Nanobody design against immunity protein Imm1 from Burkholderiaceae

Target sequence: MIEALKMQYFGGACEMHARQELEAALAQWSGVANDYWLSHGNAKFPALAVMANGPLATAHYFPDARHPGFISIGNVNGLDPEGTSTFFLTDTETTDVANYRVIPIEVAWEAAREFAECSRRPNCIEWIEL

Starting nanobody, numbered sequentially along the chain: QVQLVETGGGLVQAGGSLRLSCAASGNTSGIDIMGWYRQAPGKQRELVAAITMIGFPVYADSVQGRFTISRDNAKNAVYLQMNSLTPEDTAVYFCNALRVSRTGYAGSSYYWGQGTQVTVSS

In silico complex, binder last:
């Protein structure tokens, strides 16, 4: 049983009270670039952030307001580990992320499911602490 | 290689404000965190503020509420707005950039600017 999971994204926010609502939200993923911030109840932290662009994502986990966070490590097949992939910070501002920080979107959504069940750093992602 | 150039230091009266700027050039792809450290004579260099590539800021306790760090990714720049300055803020301020390696901190690259003096007089 999860507390209300809150998700903020470009142009909106939603609140989910059950696993089925989360699964419905994830099933609506269209590939359009976005930046999803998840937290529980009225707390801002811990937070899970998923920057998504098509089949690719990069994830950040913030245990509290004073920690610069943890970033994902991945090895997406077909990406040059010395290269970068583009993600959006706003609906118009982009940033380039080193490809060894990039994970498949499916892994990011599994992390979101794990985070929904409890606020700990998801185990399905390998992380580097900043 | 990454080059960091600080500007905006100087002399200011207590209660005043300064804005530091740091521009990064060179191979700036993949920088994970940028920030400001300071070092007063005879003291260890200490973190002042840092900001991640996604804009998440962190602050030392001594500057929380008075200093604001921000970034402009298009310009590869980071800024430190310093308000309500006191003589205890007097130090050389260094811009810092960190690229954490894929294997963690052991292979990380750290880059430092030349430093800019901030002096707060009463």

The structures and binding effects described here came from computational prediction, not measurement, and are best treated as plausible guesses.

The nanobody mutations I33D and F56L together greatly reduced predicted binding. In the parent, I33 in CDR1 lay against target P68, and F56 in CDR2 sat among target F45, F62, A65 and P68. The variant could not be reliably placed on the target. Adding a charge and removing an aromatic ring could each have harmed these largely nonpolar contacts.

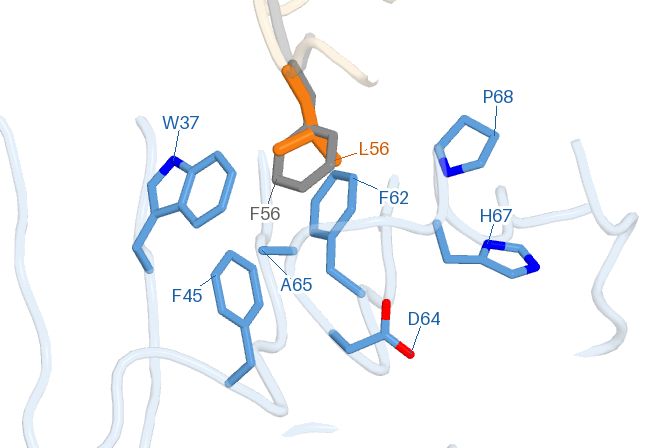
F56L laid onto the parent's pose near target F45, F62 and P68, with the old side chain gray, the new one orange and target residues blue. These views use one predicted model apiece and draw its polar contacts as dashes; a bond that most other predictions lack is treated as absent in the text.

With G30P and Y105W, predicted affinity decreased sharply. G30 in CDR1 had only grazed target A98, while Y105 in CDR3 had rested on target E129 and L130 and hydrogen-bonded to their backbone. No dependable binding mode emerged. Proline may have constrained CDR1, or tryptophan may have been a poor substitute for the tyrosine and its hydroxyl.

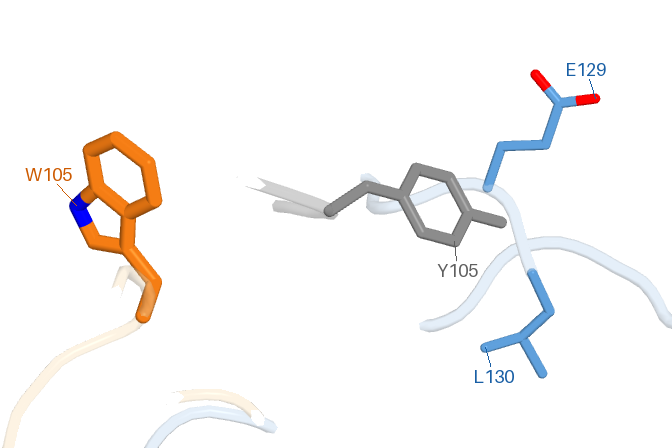
Y105W laid onto the parent's pose beside target E129 and L130.

T52W alone caused a large drop in predicted binding. The small CDR2 threonine had fitted against target P68, whereas the variant's position on the target was uncertain. There was probably too little room for an indole ring.

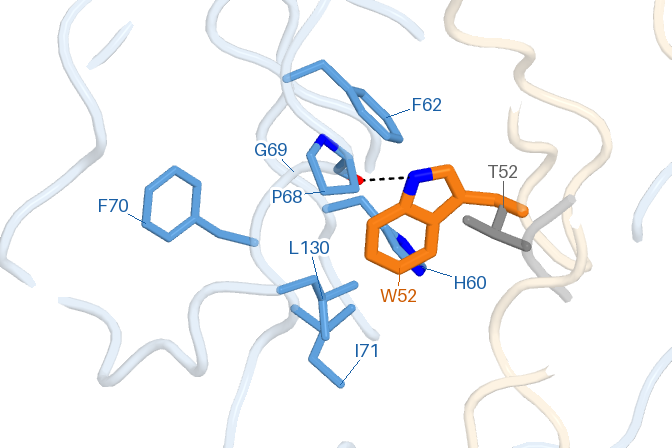
T52W with target H60, F62, P68 and I71.

P57L left predicted binding essentially unchanged, and the parent was kept. Proline and leucine at this CDR2 position both only brushed target A65, which suggested a peripheral role. Nanobody I54 lost its contact with target L89, and V58 its contact with target H67, at no evident cost.

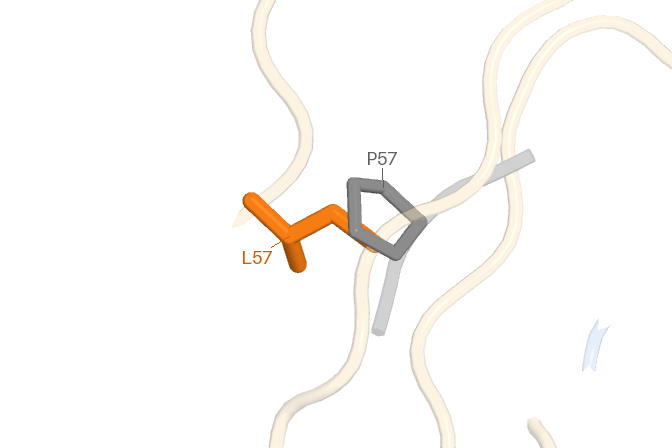
P57L, with no target residue close enough to be drawn.

Combining M53K and F56H in CDR2 strongly decreased predicted affinity. M53 had contacted target V97, and F56 the patch around target F45 and F62, but the variant yielded no trustworthy complex. Both replacements put more polar groups against hydrophobic surface, so either could have been responsible.

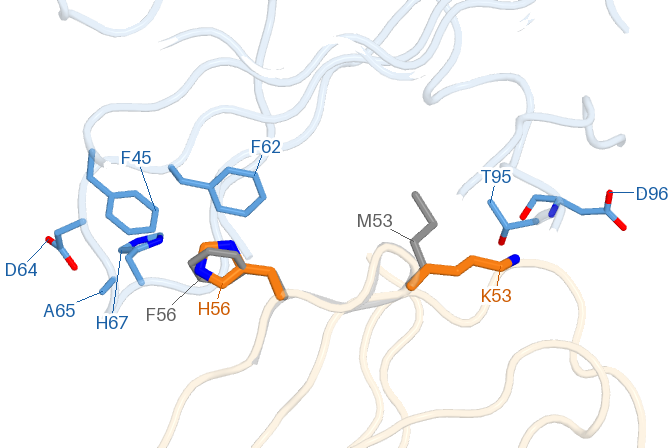
F56H and M53K laid onto the parent's pose near target F45, F62, T95 and D96.

F56L paired with R102V also reduced predicted binding by a wide margin. Besides removing the ring at position 56, it shortened the CDR3 side chain that had leaned on target Y100. The binding mode was again unresolved. Both variants containing F56L had fared badly, which cast suspicion on leucine there without isolating its effect.

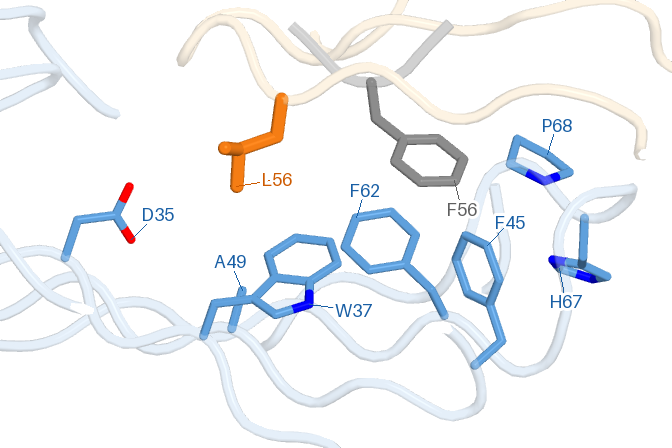
F56L with target W37, F45, F62 and P68.

For F56N on its own, predicted affinity fell steeply, and no reliable placement was found. This tied the loss to position 56. A small polar amide presumably could not replace a phenyl ring against target F45, F62, A65 and P68.

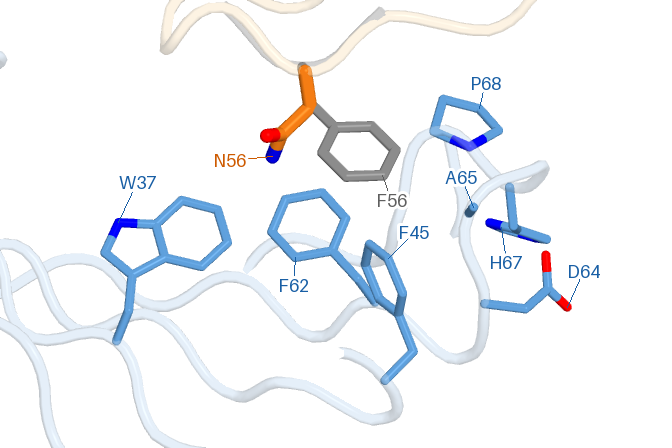
F56N laid onto the parent's pose among target F45, F62, A65 and P68.

The double mutation V58A and T103A left predicted binding much reduced. V58 in CDR2 had lain along the target loop at R66, H67 and P68, while T103 in CDR3 had hardly reached target I128. The modelled complex was too uncertain to give new contacts. Trimming the more engaged valine seemed the likelier cause, though neither mutation was tried alone.

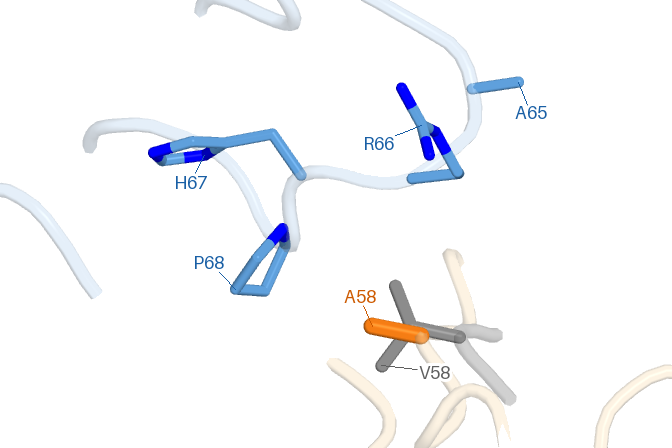
V58A beside target A65, R66, H67 and P68.

Y105R improved predicted binding, and this variant became the parent. Arginine kept a hydrogen bond to the backbone of target L130 but gave up the tyrosine's bond to target E129 and its packing on both residues. Nanobody V100 also lost a backbone hydrogen bond to target Y100. These losses did not explain the gain. A positive charge may have suited this acidic end of the target sequence, although no salt bridge was modelled.

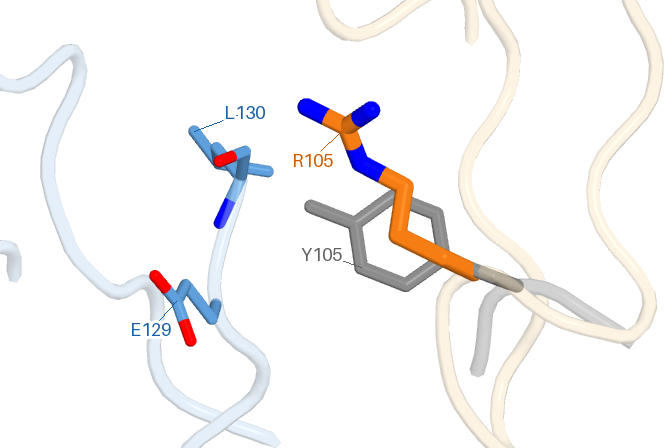
Y105R next to target E129 and L130.

Introducing S29E and I54M decreased predicted affinity substantially. S29 in CDR1 had just reached target T84, and glutamate found no stable partner. I54 in CDR2 had nestled among target W37, M51, H60, F62 and L89, of which methionine retained only M51 and H60. A hydrogen bond from nanobody N73 to target T95 also disappeared. The branched isoleucine probably filled this pocket better, but a contribution from S29E could not be excluded.

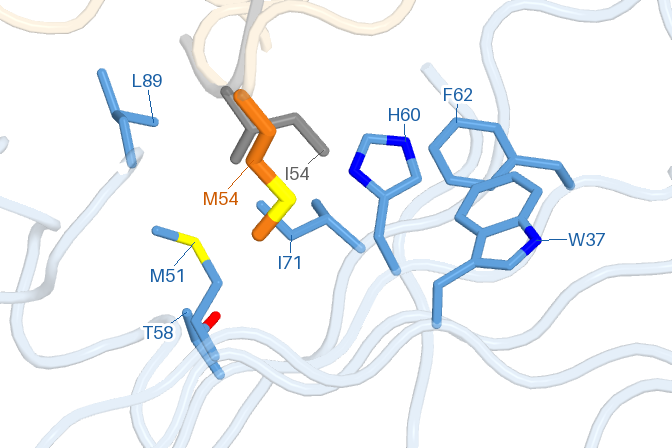
I54M among target W37, M51, H60, F62 and L89.

G55R increased predicted affinity and was carried forward alongside Y105R. The CDR2 glycine had made no lasting contact with the target. Arginine lay against target L89 and formed a salt bridge with target E93. Its long aliphatic stem and charged tip appeared well matched to a hydrophobic residue with an acidic neighbor.

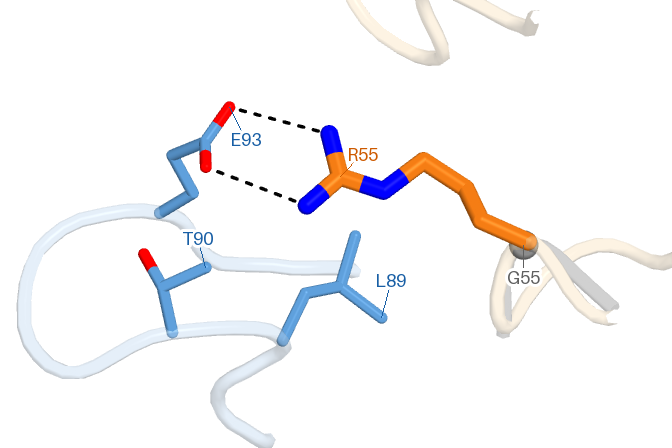
G55R with target L89, T90 and E93.

V58I with S101G made little difference to predicted binding and was not adopted. Isoleucine covered target R66, H67 and P68 as valine had. At CDR3 position 101, glycine remained, like serine, at the fringe of target Y100 and I128.

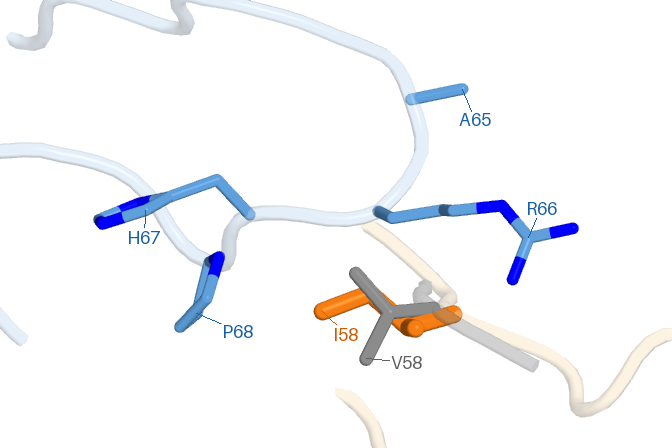
V58I along target A65, R66, H67 and P68.

F56G drastically reduced predicted binding. With no side chain left to meet target F45, F62, A65 and P68, the nanobody had no well-defined position. As with F56N, the loss of the aromatic ring was the simplest explanation, and glycine may also have loosened CDR2.

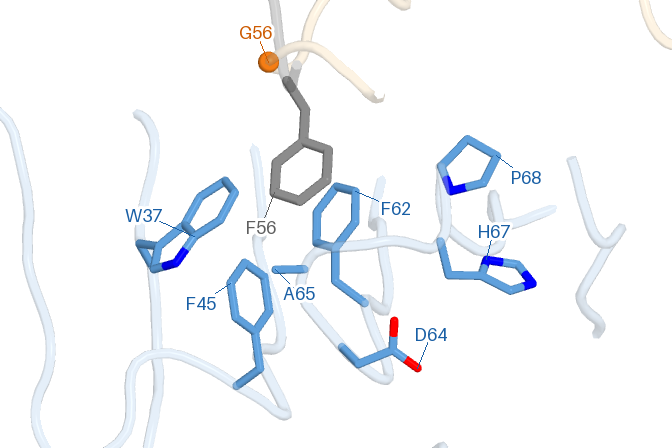
F56G near target F45, F62, A65 and P68.

When V58I was tried alone, predicted affinity stayed about the same, so the parent remained. Position 58 still touched target R66, H67 and P68. Nanobody R105 gained packing against target L130, while nanobody M53 lost it against target V97. The extra carbon seemed to fit without adding anything useful.

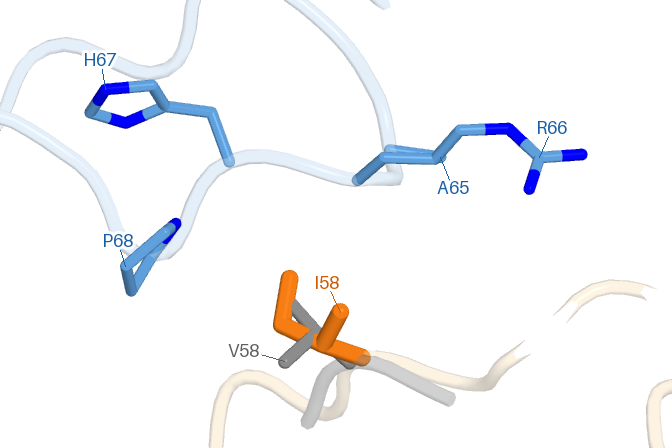
V58I with the target loop from A65 to P68.

Pairing M34L with V58I likewise left predicted binding about unchanged, and neither mutation was retained. CDR1 position 34 had no consistent target contact as methionine or leucine, and I58 kept the valine's partners. Nanobody I33 and M53 lost their contacts with target L130 and V97, respectively, with no clear penalty.

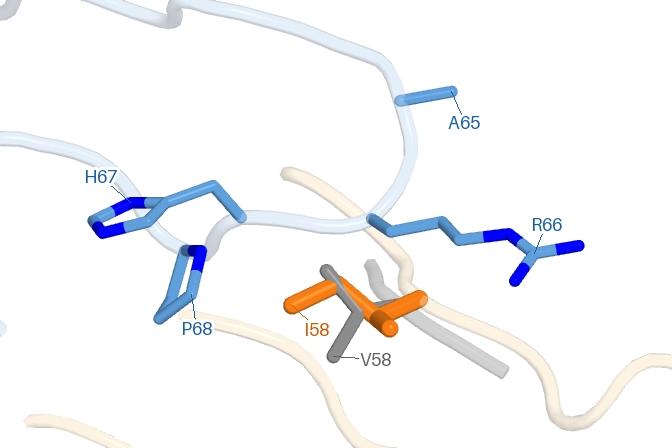
V58I facing target R66, H67 and P68.

M34L together with M53F improved predicted binding, and both were kept. L34 still did not engage the target. Where M53 had contacted only target V97, phenylalanine spread across the target strand residues I71, T95 and V97. Nanobody R102 gained a hydrogen bond to the backbone of target P81 and a salt bridge with target E82, while nanobody R55 lost its packing on target L89. The broader ring was the likelier source of the gain, given that M34L had seemed neutral alongside V58I, but M53F was never tried alone.

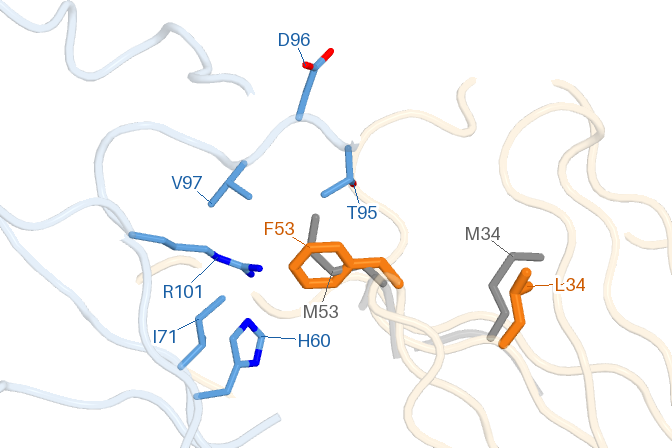
M53F and M34L, with target H60, I71, T95, V97 and R101.

The best design overall carried M34L, M53F, G55R and Y105R. Its predicted binding was greatly improved over the start, and its interface was modelled with confidence.

Final sequence: QVQLVETGGGLVQAGGSLRLSCAASGNTSGIDILGWYRQAPGKQRELVAAITFIRFPVYADSVQGRFTISRDNAKNAVYLQMNSLTPEDTAVYFCNALRVSRTGRAGSSYYWGQGTQVTVSS

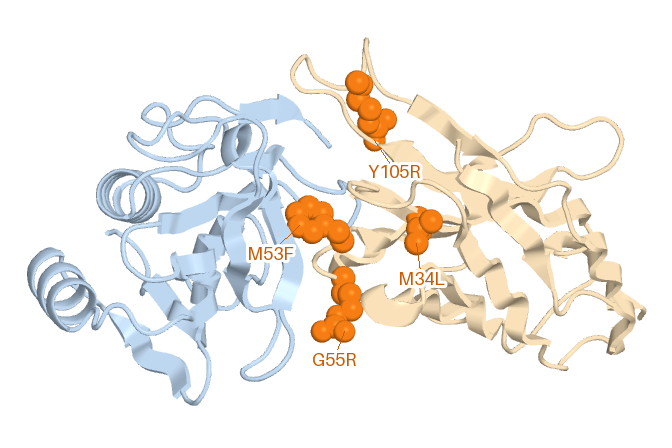
The final complex, with the target pale blue, the nanobody pale orange and side chains that differ from the start shown as orange spheres.

Overall, the predictions favored a hydrophobic CDR2 at the center of the interface. Nanobody F56 supplied an aromatic ring against target F45, F62, A65 and P68, I54 a branched side chain in the pocket around target W37, M51 and H60, and F53 a ring over target I71, T95 and V97. Beside the target's R66 to P68 loop, the favored residues were a small threonine at nanobody position 52 and valine or isoleucine at 58.

Around this center, the predictions favored complementary charges. Nanobody R55 and R102 paired with target E93 and E82, and R105 bonded to the backbone of target L130. Nanobody D32 and D61 met target R101 and R66, and V100 made a backbone hydrogen bond to target R101, although these three nanobody positions were never varied. The clearest things to avoid were a small or polar residue at position 56 and a bulky one at 52. I33D, M53K, I54M, F56L, V58A and Y105W were also suspect, though each was seen only in combination with another mutation.